The surface this nanobody covers on its target, a DUF1330 domain-containing protein from Pseudomonadota, has two parts. CDR3 lies over a largely hydrophobic patch where a helix meets a strand, while CDR2 meets a loop carrying a glutamate, a proline and a phenylalanine.

Target sequence: MPAYVIGEVKILKPDELGAYGRMVAEAVARYGGRYLARGAEPFVFEGGPAHNVLLIEFPDGETARKWYASPEYQAAKKLREGKTNLRLCVIEP

Starting nanobody: QLQLVESGGGLVQAGGSMRLSCAASRNIINFALGWHRQAPGKQRELVAKIGSRSIEYADSVKGRFTISRDNTKNTVYLQMNSLKVEDTAVYYCAAFDLAWWDLYWGQGTQVTVSS

Folding the sequences together gives this model.
Amino acid sequence: MPAYVIGEVKILKPDELGAYGRMVAEAVARYGGRYLARGAEPFVFEGGPAHNVLLIEFPDGETARKWYASPEYQAAKKLREGKTNLRLCVIEP
Amino acid sequence: QLQLVESGGGLVQAGGSMRLSCAASRNIINFALGWHRQAPGKQRELVAKIGSRSIEYADSVKGRFTISRDNTKNTVYLQMNSLKVEDTAVYYCAAFDLAWWDLYWGQGTQVTVSS
């Protein structure tokens, strides 16, 4: 059963991200993920201002967790520390 | 690759108006666009940015400057009204790729506000 990683991101320092976008995309691909939404700005019905949305499908929840814990993703994560506000979670519907 | 070319800068008297344009080399639908400025001896600062739905202004320009975009012409604009001497700066167009998180800059256009 597929798992879905959901991200809400506000980019604070876009000029300090370096290779982040490429590194995270490579890590997603390495673990069999695919982007369903990549930086989409939602139309907000309720709840005030929203941030841009990431939606990534993985083969299952175990693989999504391996991706998050991977050396490849963790290296990318270091590039965004202090540069973004990010809420990131996975669901297994 | 995205190329950005600013135009519309020049000399204007305090209290006057000026409109900057930034032409992109390809479609901008998946980009957040913005204007930054750098005055002599100062750090570059954000002036305004525009997403697909959202707009944000620096406090120093609220009510005087208006950012807009025309995706069919791949162009972003900055209308500057009630100009002050402290608005004197090089103005840079910026585009942020929302998918790849790459940031692109124009070469800048000088705006000089005389008293």

Every structure and every effect on binding here is computed, not measured. Numbering runs sequentially along each chain and follows no antibody scheme. Target residues are marked as such, and all others are the binder's. Each mutant is built on and compared with the reference, the best design so far, beginning with the starting nanobody.

Q: Will the target be bound less tightly after p.Ser52Lys + p.Phe96Tyr?

A: Yes, less tightly, by prediction. In the reference, CDR2's Ser52 hydrogen-bonds to target Glu41, and CDR3's Phe96 rests against target Ile11, Pro14 and Leu17. The mutant cannot be placed reliably, so contacts do not tell us which mutation is responsible.

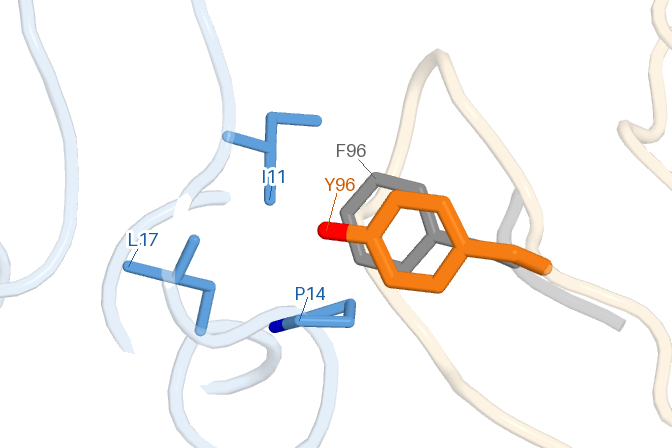
Here p.Phe96Tyr appears with the old side chain gray, the new one orange, and target Ile11, Pro14 and Leu17 blue. The close-ups each come from a single predicted structure, whose polar contacts are dashed; the text goes by what most predictions agree on, which may be fewer bonds.

Q: Can we order p.Ser52Lys + p.Phe96Val without worrying about losing binding?

A: No, predicted binding drops sharply. Again the placement is uncertain. Since both mutants share Lys52, the steeper fall suggests that small, branched valine replaces Phe96 less well than aromatic tyrosine does.

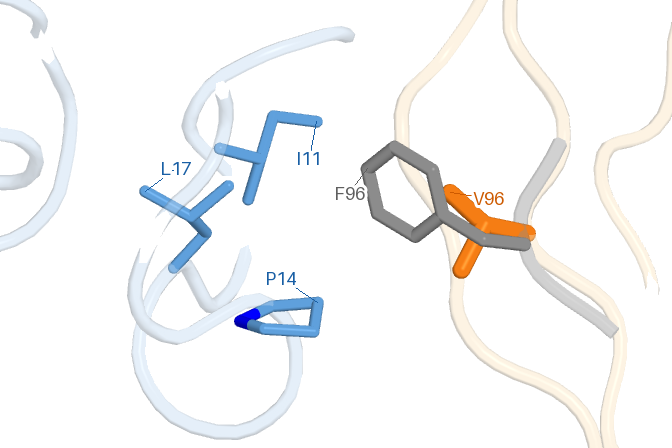
The p.Phe96Val site is shown with target Ile11, Pro14 and Leu17.

Q: Which label fits p.Asp102Tyr: beneficial, detrimental or neutral?

A: Neutral, as modelled, so Asp102 stays. This CDR3 aspartate forms a salt bridge with target Arg22, whereas tyrosine only grazes target Gly18. The charge pair appears dispensable, perhaps because water competes for both partners.

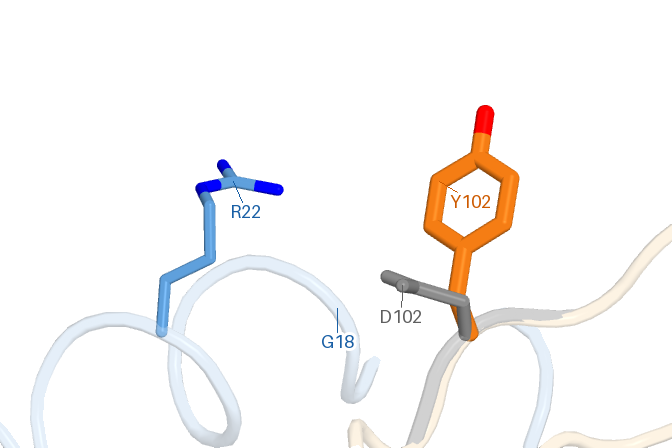
Target Gly18 and Arg22 are drawn beside p.Asp102Tyr.

Q: Should we prioritize p.Trp101Tyr when choosing which binders to make?

A: Yes, predicted binding rises, and this becomes the reference. CDR3's Trp101 touches target Val9, Ile11, Leu17, Tyr20 and Thr84. Tyrosine gives up target Val9 and Thr84 but adds target Gly21. Its smaller ring may sit better against the helix, where glycine leaves room for a close approach.

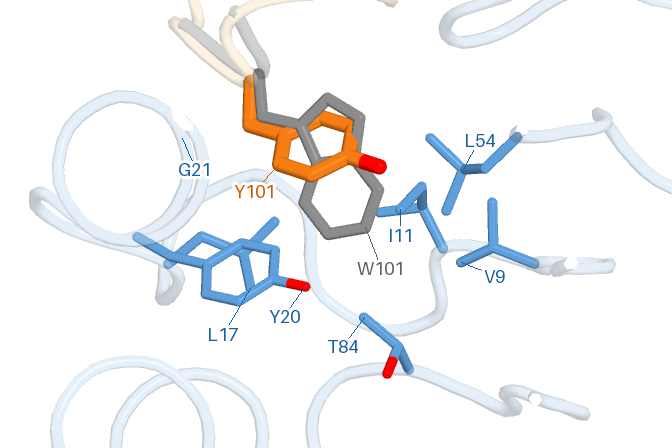
Around p.Trp101Tyr lie target Val9, Ile11, Leu17, Tyr20, Gly21, Leu54 and Thr84.

Q: Should p.Tyr101Arg be considered a downgrade from the reference?

A: Yes, a large predicted downgrade. No dependable binding arrangement emerges. Arginine plausibly suffers by bringing a charge to where tyrosine meets the nonpolar surfaces of target Ile11, Leu17 and Tyr20.

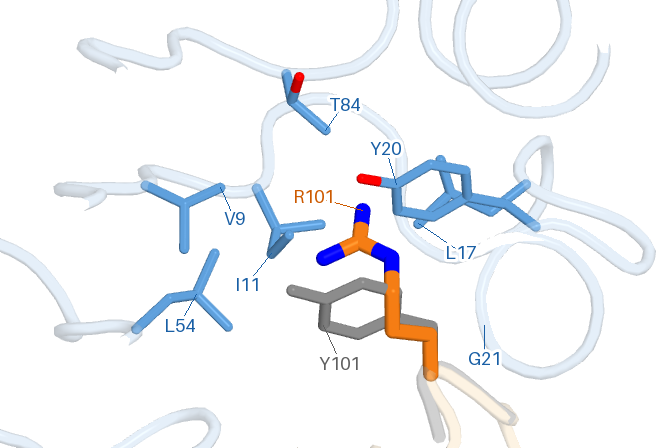
Laid onto the reference's pose, p.Tyr101Arg appears among target Ile11, Leu17, Tyr20 and Gly21.

Q: Does p.Leu98His + p.Tyr101Arg damage binding to the target?

A: It does; computed binding suffers badly. CDR3's Leu98 lies against target Gly39, but the mutant's own contacts are uncertain. Arg101 alone already brings a large loss, so we learn only that histidine does not rescue it.

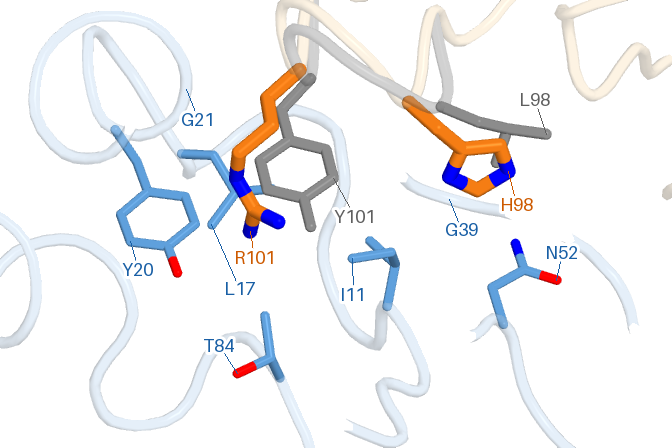
Overlaid on the reference's pose, p.Leu98His + p.Tyr101Arg is shown with target Ile11, Leu17, Tyr20, Gly39 and Asn52.

Q: Will the target be held less tightly after p.Leu98Gln + p.Tyr101Phe?

A: Yes, a looser hold is predicted. Gln98 trades leucine's contact with target Gly39 for a hydrogen bond to target Asn52. Phe101 lacks tyrosine's hydroxyl but keeps its neighbours. Either mutation could be responsible, and a new hydrogen bond evidently guarantees no gain.

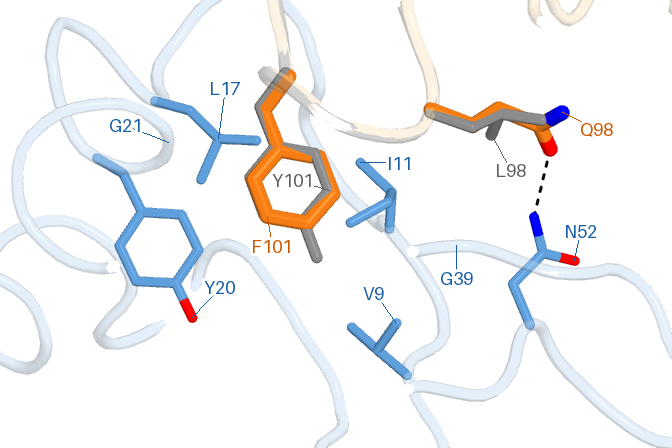
Target Ile11, Leu17, Tyr20, Gly39 and Asn52 accompany p.Leu98Gln + p.Tyr101Phe.

Q: Can we order p.Leu98Arg + p.Tyr101Leu without fear of weaker binding?

A: Yes, binding is expected to hold steady, and the reference stands. Arg98 keeps target Gly39 and adds a salt bridge to target Glu41. Leu101 loses target Ile11 but makes a main-chain hydrogen bond with target Gly18. Elsewhere, Arg53 loses its packing and backbone hydrogen bond with target Glu41, and Phe96 leaves target Leu17. Gains and losses may cancel.

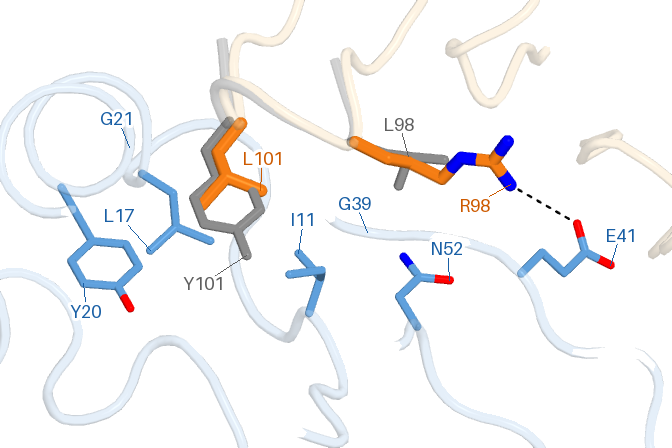
This view shows p.Leu98Arg + p.Tyr101Leu with target Ile11, Leu17, Tyr20, Gly39 and Glu41.

Q: Is p.Arg53Gln beneficial, detrimental or neutral?

A: Neutral in the prediction, so it is not kept. In CDR2, glutamine loses arginine's hydrogen bonds to the main chain of target Glu41 and Pro42. It retains the backbone bond to target Glu41 and contact with target Glu41 and Phe43, which suggests that arginine's charged tip adds little.

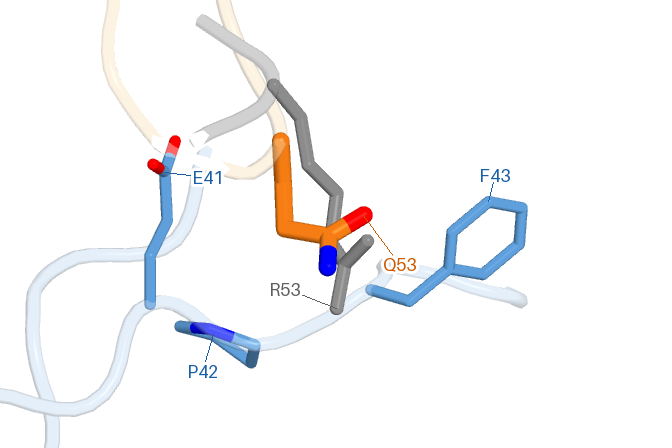
The p.Arg53Gln site appears beside target Glu41, Pro42 and Phe43.

Q: Does p.Phe96Asp deserve priority among the binders we make?

A: No, predicted binding falls steeply. Phenylalanine covers target Ile11, Pro14 and Leu17, while aspartate merely brushes the proline. A short, charged side chain probably covers too little of this patch and is costly to take out of water.

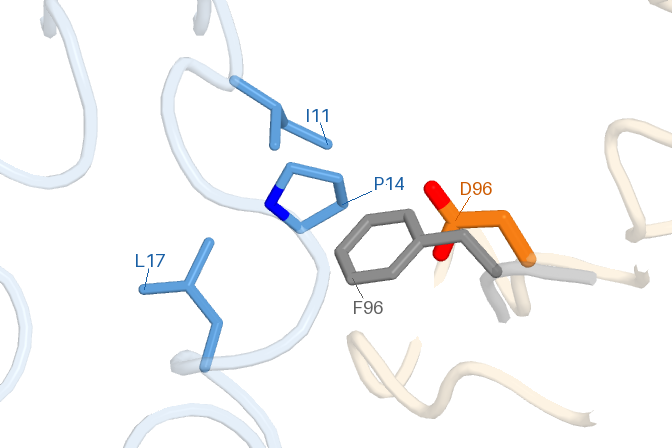
Target Ile11, Pro14 and Leu17 are shown around p.Phe96Asp.

Q: Should we count p.Ser52Thr + p.Arg53Tyr as a downgrade?

A: No, it is a predicted upgrade and the new reference, with Tyr101 retained. Both positions keep their backbone hydrogen bonds to target Glu41. Thr52 exchanges serine's side-chain bond for packing against that glutamate. Tyr53 gives up arginine's side-chain bonds and lies across target Glu41, Pro42 and Phe43. A closer fit to the loop may explain the gain, but neither mutation can be credited alone.

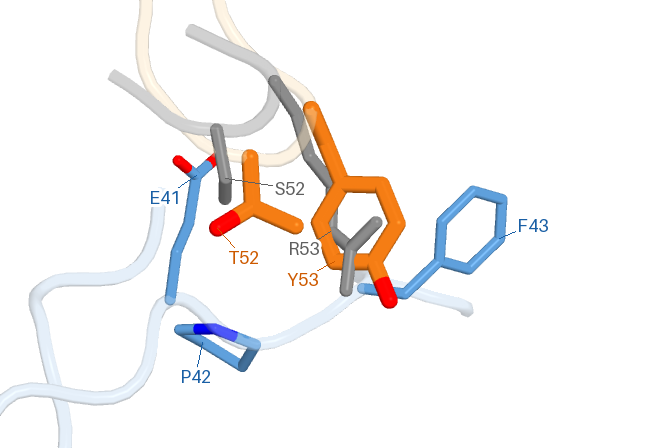
Here p.Ser52Thr + p.Arg53Tyr is drawn with target Glu41, Pro42 and Phe43.

Q: Does p.Trp100His harm binding?

A: It does; modelled binding suffers. CDR3's Trp100 spreads over target Arg22, Ala25 and Arg38, whereas histidine only skims target Leu17, Gly18, Gly21 and Arg38. The broad indole probably spans the long arginine side chains as a smaller ring cannot.

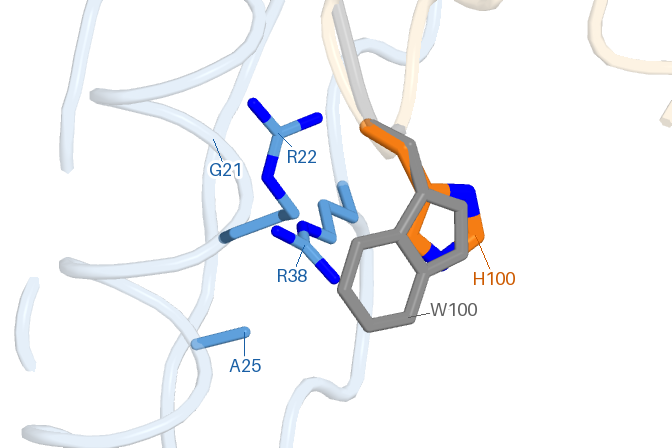
Around p.Trp100His are target Gly21, Arg22, Ala25 and Arg38.

Q: Will the target be bound less tightly after p.Leu98Arg?

A: No, more tightly, as computed, and Arg98 joins the reference. Like leucine, it touches target Gly39, and it also forms a salt bridge with target Glu41. Reaching a polar neighbour while keeping the glycine contact may be what helps, though this does not prove that charge is required.

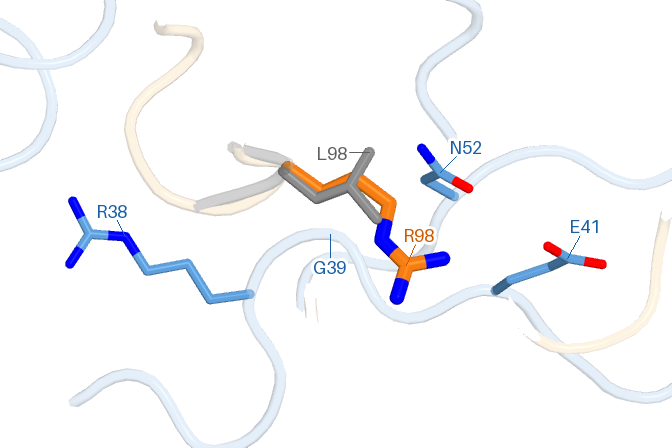
The p.Leu98Arg site is shown with target Arg38, Gly39, Glu41 and Asn52.

Q: Can we order p.Leu103Phe without worrying about binding?

A: Yes, predicted binding holds steady, and Leu103 stays. Either side chain at this CDR3 position rests against target Pro14 and Asp15, so the added bulk seems to find nothing new.

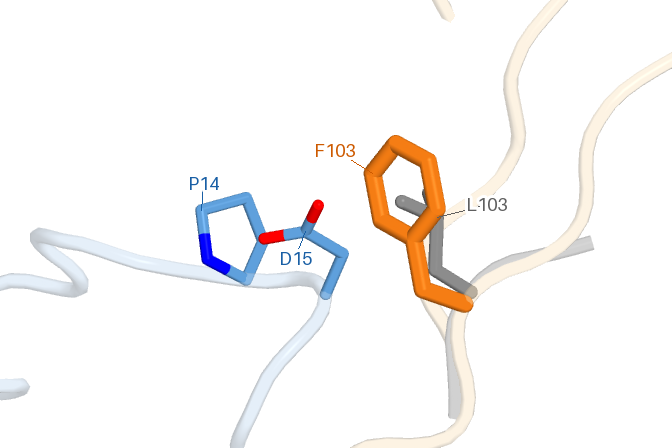
Target Pro14 and Asp15 appear next to p.Leu103Phe.

Q: Would you call p.Thr52His + p.Tyr101Trp beneficial, detrimental or neutral?

A: Strongly detrimental, by prediction. His52 keeps threonine's contacts with target Glu41. Trp101 gains target Val9, Arg80 and Thr84, but loses the main-chain hydrogen bond that Tyr101 now makes with target Gly18, and cedes target Gly21 to Trp100. This agrees with the earlier preference for tyrosine, although His52 may share the blame.

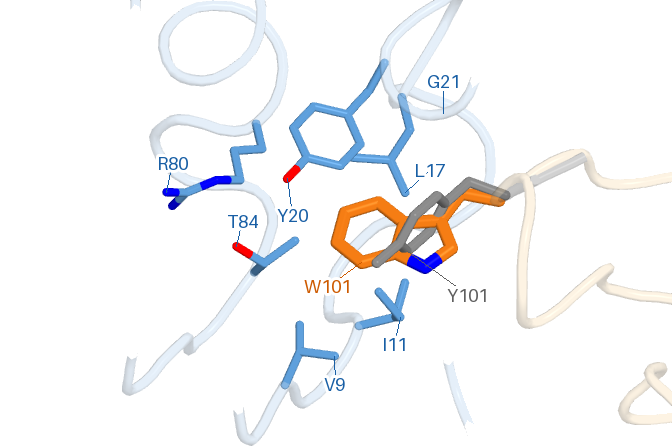
This view places p.Tyr101Trp among target Val9, Ile11, Leu17, Tyr20, Gly21, Arg80 and Thr84.

Q: Should we put p.Tyr53Pro high on our list?

A: No, expected binding falls a long way. Proline loses the backbone hydrogen bond to target Glu41 and the contact with target Pro42, and Thr52 no longer presses against the glutamate. With no amide hydrogen and a constrained backbone, proline probably disturbs how CDR2 pairs with this loop.

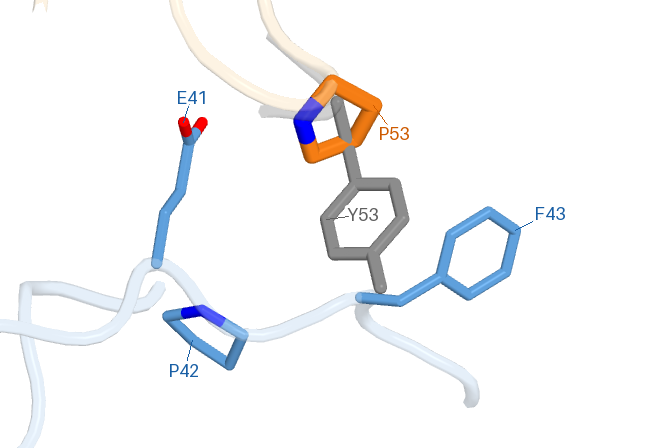
Target Glu41, Pro42 and Phe43 are drawn around p.Tyr53Pro.

Q: Is p.Tyr53Leu a step down from the reference?

A: Yes, a large one in the prediction. Leucine keeps the backbone bond and still touches target Glu41 and Phe43, but misses target Pro42. Aromatic rings often sit well against proline, which may favor tyrosine, though the contacts hardly explain so large a fall.

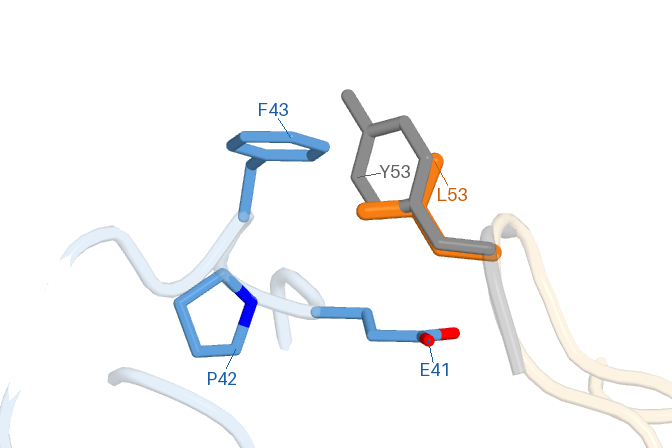
Here p.Tyr53Leu appears with target Glu41, Pro42 and Phe43.

Q: Does p.Phe96Leu damage binding?

A: It does; predicted binding weakens. Leucine keeps target Pro14 but loses target Ile11. Tyr101 also loses its main-chain bond to target Gly18, and Leu103 leaves target Pro14. Hydrophobicity alone seems insufficient, and the ring may help position the rest of CDR3.

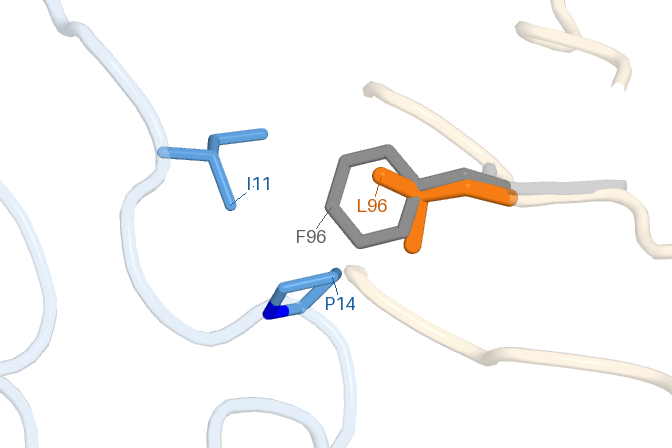
The p.Phe96Leu site is drawn with target Ile11 and Pro14.

Q: Will the target be held less tightly after p.Arg98His?

A: No, about equally tightly, as modelled, so Arg98 stays. Histidine keeps target Gly39, gives up the salt bridge to target Glu41 and touches target Asn52. The new contact may compensate, or the bridge may contribute little.

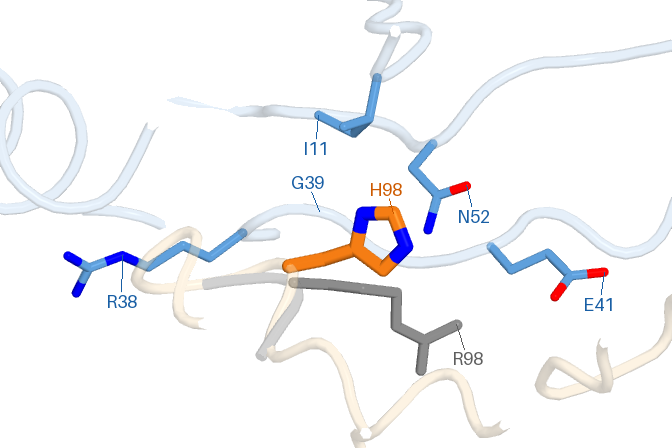
Target Ile11, Arg38, Gly39, Glu41 and Asn52 surround p.Arg98His.

The best design overall carries p.Ser52Thr + p.Arg53Tyr + p.Leu98Arg + p.Trp101Tyr. Its predicted binding ranks far above the starting nanobody's, and its interface is modelled with confidence.

Final sequence: QLQLVESGGGLVQAGGSMRLSCAASRNIINFALGWHRQAPGKQRELVAKIGTYSIEYADSVKGRFTISRDNTKNTVYLQMNSLKVEDTAVYYCAAFDRAWYDLYWGQGTQVTVSS

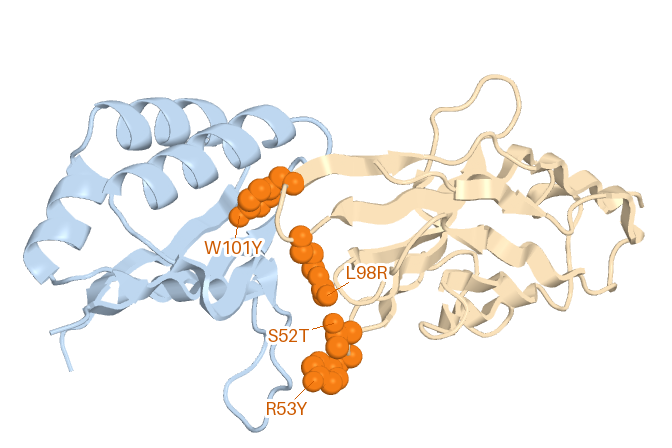
The whole final complex shows the target in pale blue and the binder in pale orange, with side chains that differ from the start as orange spheres.

At the target's loop, the predictions favor backbone hydrogen bonds from binder positions 52 to 54 to target Glu41, with threonine at 52 alongside a tyrosine at 53 that covers target Pro42 and Phe43. In CDR3 they favor aromatic rings of particular sizes: Phe96 against target Ile11 and Pro14, Trp100 across target Arg22, Ala25 and Arg38, and Tyr101 along the target's helix. Position 98 does well with arginine or histidine, each touching target Gly39 and a polar neighbour, while 102 and 103 tolerate the replacements tried.

The predictions argue against aspartate at 96 or arginine at 101, which put charge on hydrophobic surface, and against leucine at 96, histidine at 100, the bulkier tryptophan at 101, and proline or leucine at 53.